# Editing a minibinder against a DNA polymerase V subunit

The target is the autoproteolytic subunit of translesion error-prone DNA polymerase V, from Enterobacteriaceae.

Target sequence: MTTSAFPSPATDYIEDAIDLVSSLIAHPSATYVMRASSDAMCEAAILPGSLLLVDTSLQPGDGDIVVARLLSGFMVKRLRLRPYPQLVADNPAYPAIRIEEEEGAHIVGVVTTVITLPPRHHVRAR

Starting binder sequence: DDNDIEEGYIPSYYVENDDNGITYYYLKLYYIEDGEVKYEDILLGSSPKKVKPYIEEPTEEEIREFLEKIKN

A model of the two together, with the target as the first chain:
């Protein structure tokens, strides 16, 4: 396959950087990072301290993990549209929330990437 | 409590190589503290494959505009 191979011999530097960035972010100008503070989505590997890449340009769909803004703050939940629009935790300890029952609620964006570091890996570089 | 998000950030991505050709991949997270723009680097990983150094930095204005939007 010529598409992937062939800056490689002359341009080793480019292929790995492009692959990593493109695998993390499809829409860089519309993607932001948010840090989770709860374990509501722990079965999706989102834990306190996890970093969420949130794409604000996507139309949220059924089954997406979304960040929603509510009067109480932000929530990270799975969107379920059937039988009615609701925010569902991937953690059985958390109740589902009907979106229509939350004054001022709106979806900020779709979580496209989760970065969760093991507890022994800190955010320090160098 | 009902708040699942601690704070929002403007990201930047960069890679750098050390003298041995090891490439390090970073996520740089910009935020504001006490009126000043600050950042936190997160090492995502490393590779023995050389990668051309890459840095994309947002302007201070872009950082402030984003953080104001996410608080609304």
């Amino acid at each position: 396959m010529t598409t992937s191979a062939f800056p490689s011999p002359a341009t080793d530097y480019i292929e790995d950087a492009i692959d990593l960035v493109s695998s993390l972010i499809a829409h860089p100008s519309a993607t932001y990072v948010m840090r989770a503070s709860s374990d509501a989505m722990c079965e999706a590997a989102i834990l306190p301290g996890s970093l969420l890449l949130v794409d604000t340009s996507l139309q949220p769909g059924d089954g997406d993990i979304v960040v929603a803004r509510l009067l109480s703050g932000f929530m990270v939940k799975r969107l379920r549209l059937r039988p009615y629009p609701q925010l569902v935790a991937d953690n059985p300890a958390y109740p589902a929330i009907r979106i229509e029952e939350e004054e001022g609620a709106h979806i900020v964006g779709v979580v496209t990437t989760v970065i969760t570091l093991p507890p022994r890996h800190h955010v320090r570089a160098r | 409590d009902d708040n699942d998000i601690e704070e929002g950030y403007i990201p930047s991505y960069y890679v750098e190589n050390d003298d041995n050709g090891i490439t390090y991949y970073y996520l740089k997270l910009y935020y504001i503290e006490d009126g000043e723009v600050k950042y936190e680097d997160i090492l995502l990983g490393s590779s023995p494959k050389k990668v051309k150094p890459y840095i994309e930095e947002p302007t201070e204005e872009e950082i402030r505009e984003f953080l104001e939007k996410i608080k609304n």

All structures and binding effects here are computed, and would need experiments to confirm them.

## Mutant 1: N3S, P11I, L29E

The parent, meaning the best design so far, is initially the starting binder. Its loop residue N3 hydrogen-bonds to target S37 and F74. On its strands, P11 rests against target Y32 and V33, and L29 against target V33 and L51. What happens with serine, isoleucine and glutamate in their places?

Prediction: This mutant is predicted to bind far worse, so the parent stays. It cannot be placed reliably on the target. A charge beside hydrophobic residues is a plausible cause, but any of the edits could contribute.

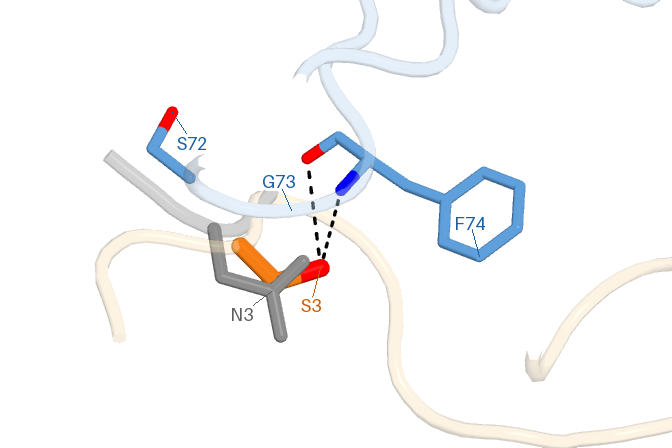
N3S near target S72, G73 and F74, with the old side chain gray, the new one orange and target residues blue. These views use one predicted model apiece and draw its polar contacts as dashes; the text follows the consensus of the predictions, so the two can differ.

## Mutant 2: D4A

Binder loop residue D4 hydrogen-bonds with target S37, S38, F74 and V76, lies against M75 and V76, and forms a salt bridge with K77. What does trimming it to alanine do?

Prediction: Predicted binding is about the same, and the parent stays. A4 retains only a backbone pairing with target S37, and binder I5 loses its bond to that residue. The contacts do not explain why so much can go at so little cost.

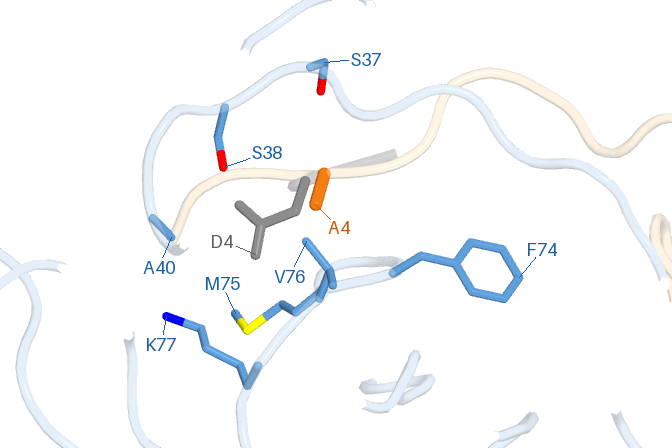
D4A among target S37, S38, F74, M75, V76 and K77.

## Mutant 3: Y25H, I42M, K49Y

On the binder's second strand, Y25 grazes target L20; on its third, I42 sits against target L51. Binder loop residue K49 has no lasting partner. How do histidine, methionine and tyrosine compare?

Prediction: The mutant is a comparable predicted binder and is not kept. H25 settles against target L20, the longer M42 reaches target L51, I115 and L117, and Y49 stays unengaged. Binder Y13 loses target I25, so gains and losses may cancel.

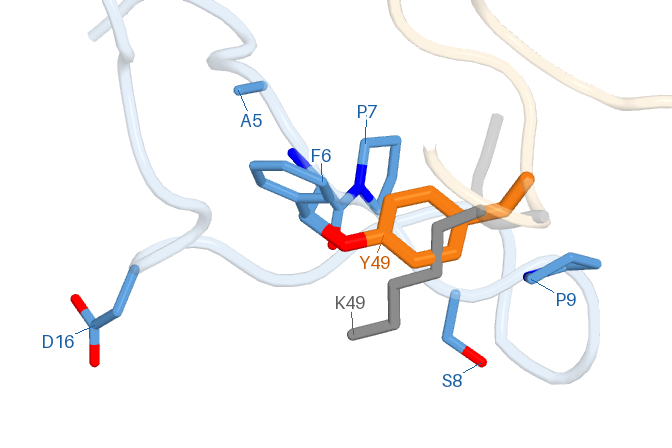
K49Y with target F6, P7, P9 and D16.

## Mutant 4: D41E

D41, on the binder's third strand, only brushes target A125. Does lengthening this acid by one carbon matter?

Prediction: It is predicted to bind about as well, so D41 stays. E41 gains packing, a salt bridge and backbone pairing with target R124, while binder Y39 pairs with target R126. These partners lie at the target's very end, which may be too mobile to offer much.

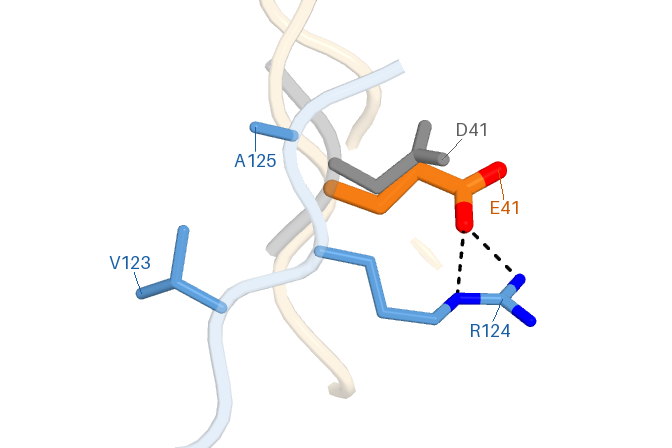
D41E beside target V123, R124 and A125.

## Mutant 5: L43S

Binder L43, also on the third strand, makes no sustained contact with the target. What follows from a small, polar serine here?

Prediction: Little changes in predicted binding, and the edit is dropped. S43 finds no partner either, suggesting that this side chain matters little to the interface.

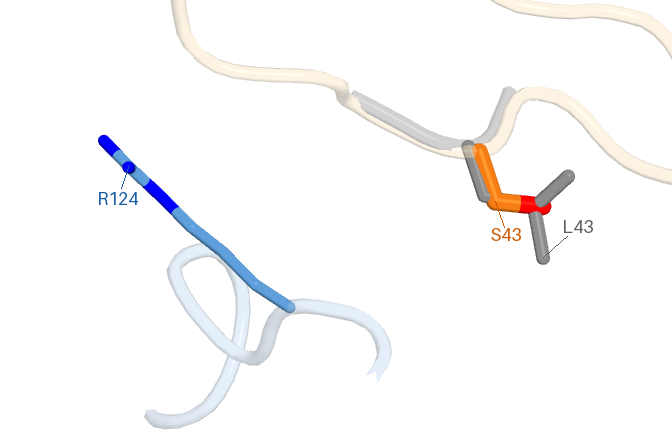
L43S shown with target R124.

## Mutant 6: L29Y, I70D

Binder L29 meets target V33 and L51 from the second strand, while I70 meets target M34 and F74 from the binder's helix. What if they become an aromatic residue and an acid?

Prediction: The result is a far poorer predicted binder, with no dependable bound structure, and is discarded. Tyrosine may crowd its site, and aspartate would bring charge to a nonpolar surface, but their effects cannot be separated.

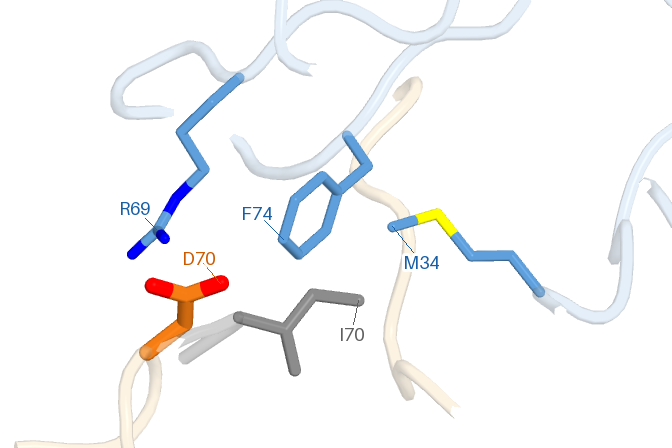
I70D overlaid on the parent's pose, with target M34, R69 and F74.

## Mutant 7: K38Y, D41E

On the binder's third strand, K38 has no regular target partner and D41 lightly touches target A125. How does the longer acid fare alongside a tyrosine?

Prediction: Predicted binding is essentially level, leaving the parent in place. Neither new residue holds a target contact, and binder I42 loses target L51. The earlier bridge from E41 to target R124 does not recur, which suggests it is fragile.

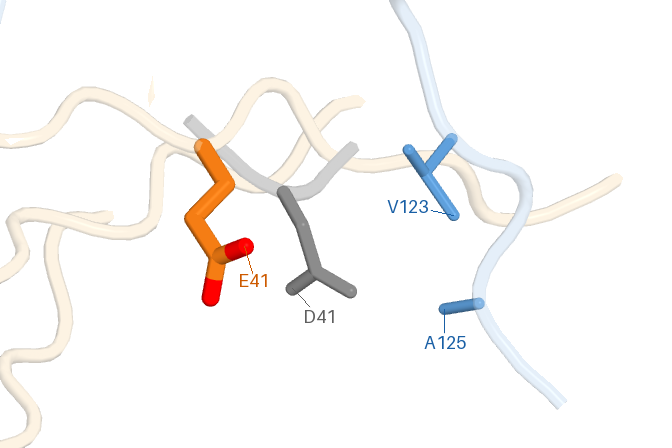
D41E with target V123 and A125.

## Mutant 8: K50R, N72S

Binder loop residue K50 has no stable target contact, and the terminal N72 hydrogen-bonds through its backbone to target R69. Do arginine and serine shift the balance?

Prediction: This mutant is predicted to bind much like the parent, which stays. R50 skims target T11 and I14, S72 only grazes target R69, and binder I10 loses target Y32. The terminal hydrogen bond appears dispensable.

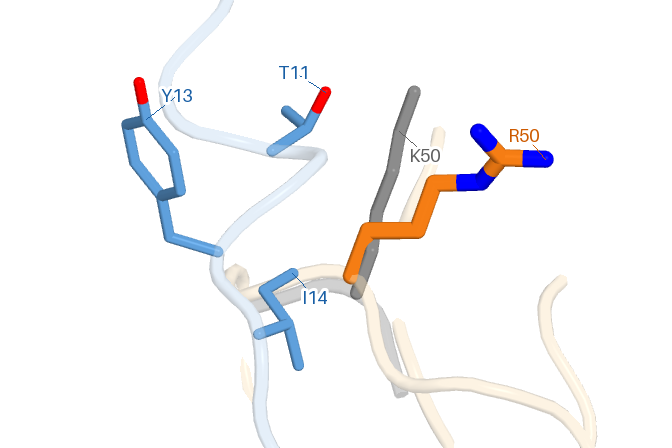
K50R near target T11, Y13 and I14.

## Mutant 9: E6M

E6, on the binder's first strand, pairs its backbone with target R35 and lies against target R35 and S37. What does a nonpolar methionine do here?

Prediction: It gives a similar predicted binder and is not adopted. M6 lies along target M34, R35 and A36 without the backbone bond. Binder F66 gains target S29, while binder I10 and Y13 lose target Y32 and I25 respectively, perhaps an even trade.

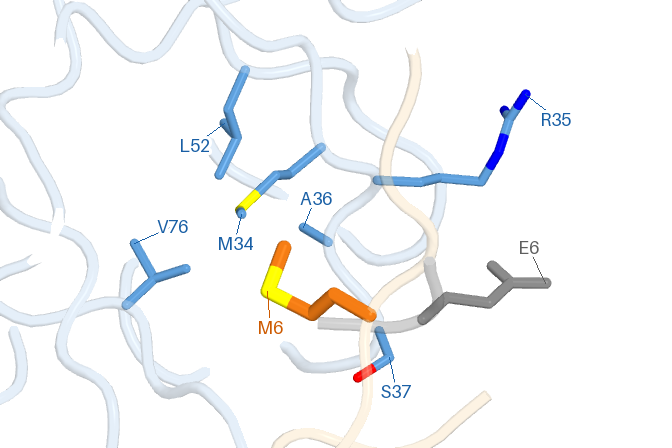
E6M with target M34, R35, A36 and S37.

## Mutant 10: E7Y, Y9D, K50I

In the binder's first strand, E7 pairs backbones with target R35. Binder Y9 does so with target V33, also leaning on it and hydrogen-bonding to target R35. Binder loop residue K50 is unengaged. What comes of tyrosine, aspartate and isoleucine here?

Prediction: The mutant is predicted to bind much worse and is rejected. No trustworthy pose emerges. Y9D is a reasonable suspect, since aspartate removes the ring and suits strands poorly, but it is not tested alone.

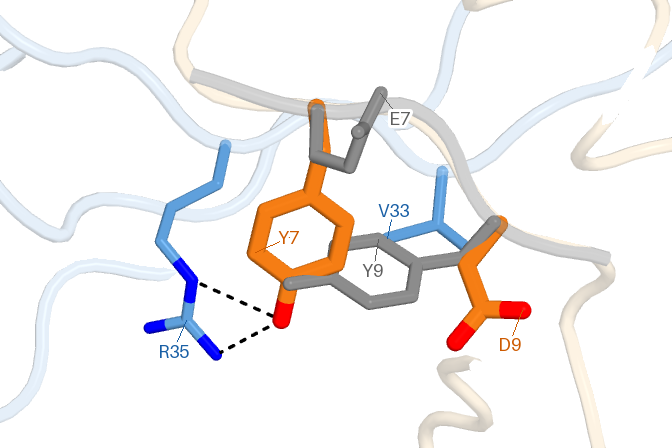
E7Y and Y9D with target V33 and R35.

## Mutant 11: E7Y, K50R, I70R

Binder E7 pairs with target R35, K50 lacks a steady partner, and the helix's I70 covers target M34 and F74. How do a tyrosine and two arginines fare?

Prediction: This is a poorer predicted binder, uncertainly placed, and the parent stays. K50R was tolerated earlier, pointing toward E7Y or I70R. Both mutants with a charge at binder position 70 lose ground, consistent with a need for a hydrophobic residue, though both carry other edits.

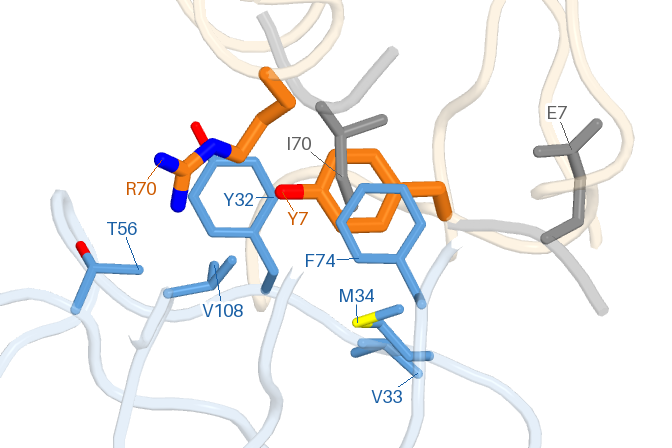
I70R and E7Y with target Y32, V33, M34, F74 and V108.

## Mutant 12: E40Y, I42W

On the binder's third strand, E40 forms a salt bridge with target R35 and I42 touches target L51. What is the effect of two aromatic side chains?

Prediction: The mutant is predicted to bind worse, and neither edit is kept. Its contacts cannot be read reliably. Tyrosine cannot make the salt bridge, and tryptophan may be too bulky where flexible methionine fitted; either could be responsible.

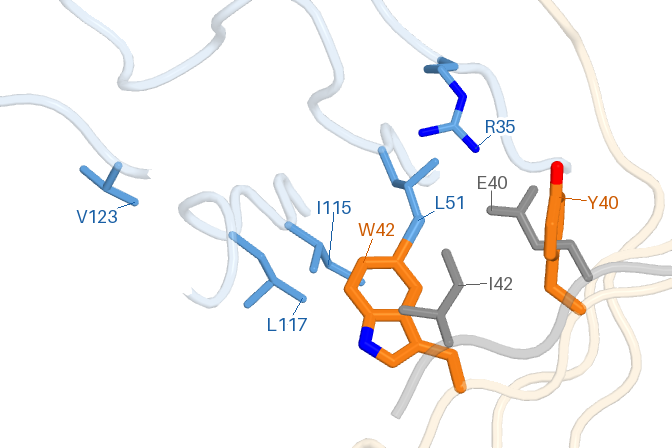
I42W and E40Y with target R35, L51, I115 and L117.

## Mutant 13: F66Y

F66, in the binder's helix, rests on target Y32. Does adding a hydroxyl to its ring make a difference?

Prediction: F66Y is predicted to bind better and becomes the parent. Y66 still lies against target Y32, adds a hydrogen bond to it from its own backbone, and reaches target S29, although binder Y13 loses target I25. A ring with a polar tip may suit this partly polar site.

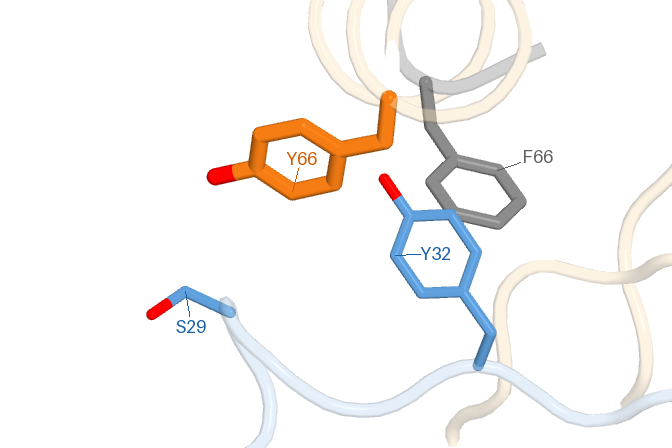
F66Y beside target S29 and Y32.

## Mutant 14: D2N, G8V

Binder loop residue D2 lies against target S72 and M75, while G8, in the first strand, scarcely meets target V33 and M34. What happens when the acid becomes an amide and glycine becomes valine?

Prediction: A far better predicted binder results, and both edits join F66Y in the parent. V8 nestles against target M34 and F74, N2 makes only glancing contacts, and binder Y13 regains target I25. Binder Y9 stops leaning on target R35. Valine plausibly fills a hydrophobic gap and steadies the strand, but D2N may share the credit.

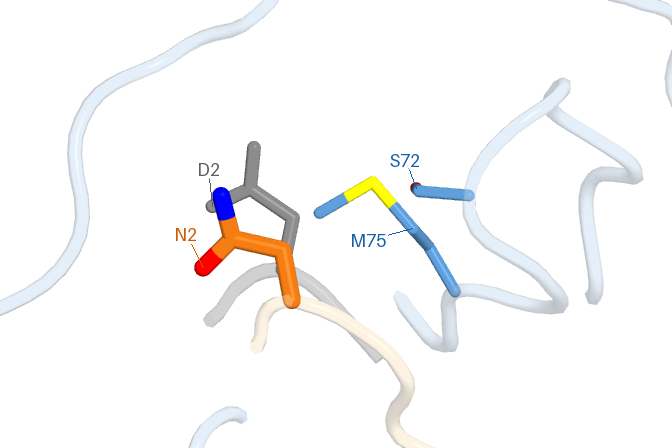
D2N near target S72 and M75.

## Mutant 15: E6D, E7I, L67Y

Binder E6 and E7 both pair backbones with target R35. In this parent, E6 also forms a salt bridge with it and lies against it and target S37. L67, in the binder's helix, brushes target Y32. What do aspartate, isoleucine and tyrosine bring?

Prediction: Predicted binding hardly moves, so the parent stands. D6 keeps the salt bridge, I7 leans on target R35, and Y67 has no lasting contact. Binder L29 loses target L51, and binder E40 its bridge to target R35. Both backbone pairings survive, which may explain the tolerance.

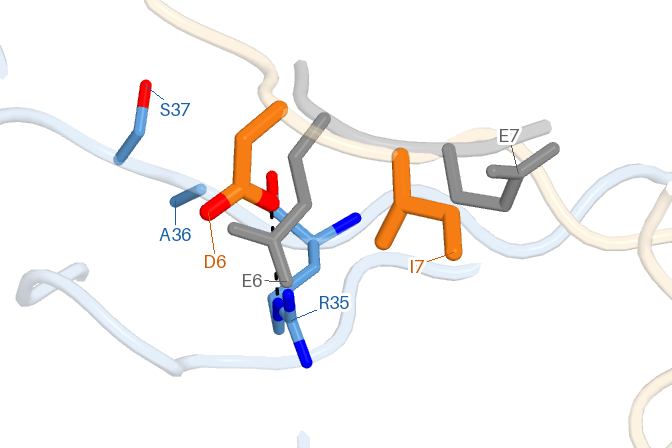
E6D and E7I along target R35, A36 and S37.

## Mutant 16: Y13I, I42V, K71L

On the binder's first strand, Y13 sits against target V21 and I25. Its third-strand I42 now only skims target R35 and L51, and its helix residue K71 grazes target R69. How do three aliphatic replacements compare?

Prediction: This mutant is predicted to bind better, and all three edits are kept. I13 contacts target V21, L24 and I25, and V42 meets target L51. L71 rests on target F74 and bonds through its backbone to target R69, as binder I70 now does. Binder V8 trades target F74 for Y32, and binder Y54 gains target V21. Closer hydrophobic fit is a likely reason, though no single edit can be credited.

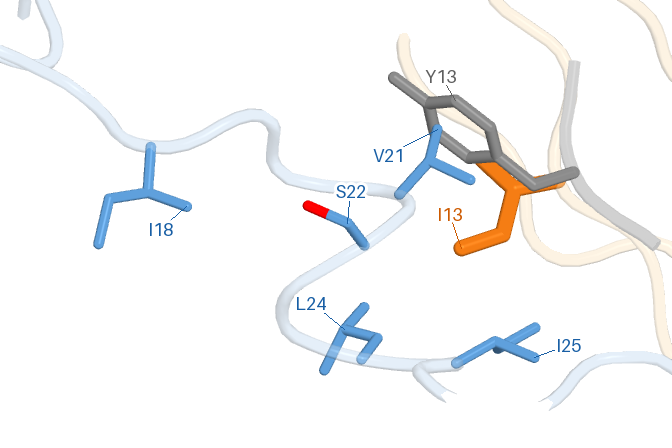
Binder edit Y13I with target V21, L24 and I25.

## The design and its target

The best design overall carries D2N, G8V, Y13I, I42V, F66Y and K71L. It is predicted to bind far better than the starting binder, with a confidently modelled interface.

Final sequence: DNNDIEEVYIPSIYVENDDNGITYYYLKLYYIEDGEVKYEDVLLGSSPKKVKPYIEEPTEEEIREYLEKILN

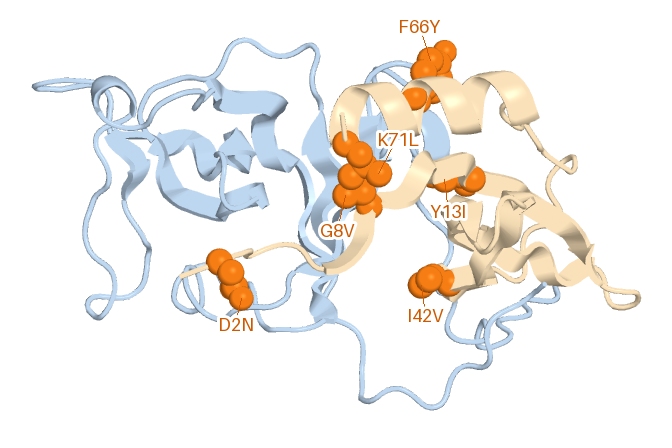
The whole final complex, with the target pale blue, the binder pale orange and side chains that differ from the start as orange spheres.

The predictions favor a binder strand whose positions 6, 7 and 9 pair backbones with target R35 and V33, surrounded by hydrophobic contacts. Favored binder residues include valine at 8 against target Y32 and M34, isoleucine at 13 against target V21, L24 and I25, and modest aliphatic side chains at 29 and 42 over target L51. In the binder's helix, they favor nonpolar residues at 70 and 71 and tyrosine at 66, the only gain traced to a single edit.

Extra contacts with the target's tail bring no clear predicted benefit, and the side chain of binder D4 appears replaceable despite its many partners. The changes to avoid, all inferred from combined edits, are charge at binder positions 29 or 70, aspartate in place of Y9, and large aromatics at 7, 29, 40 or 42.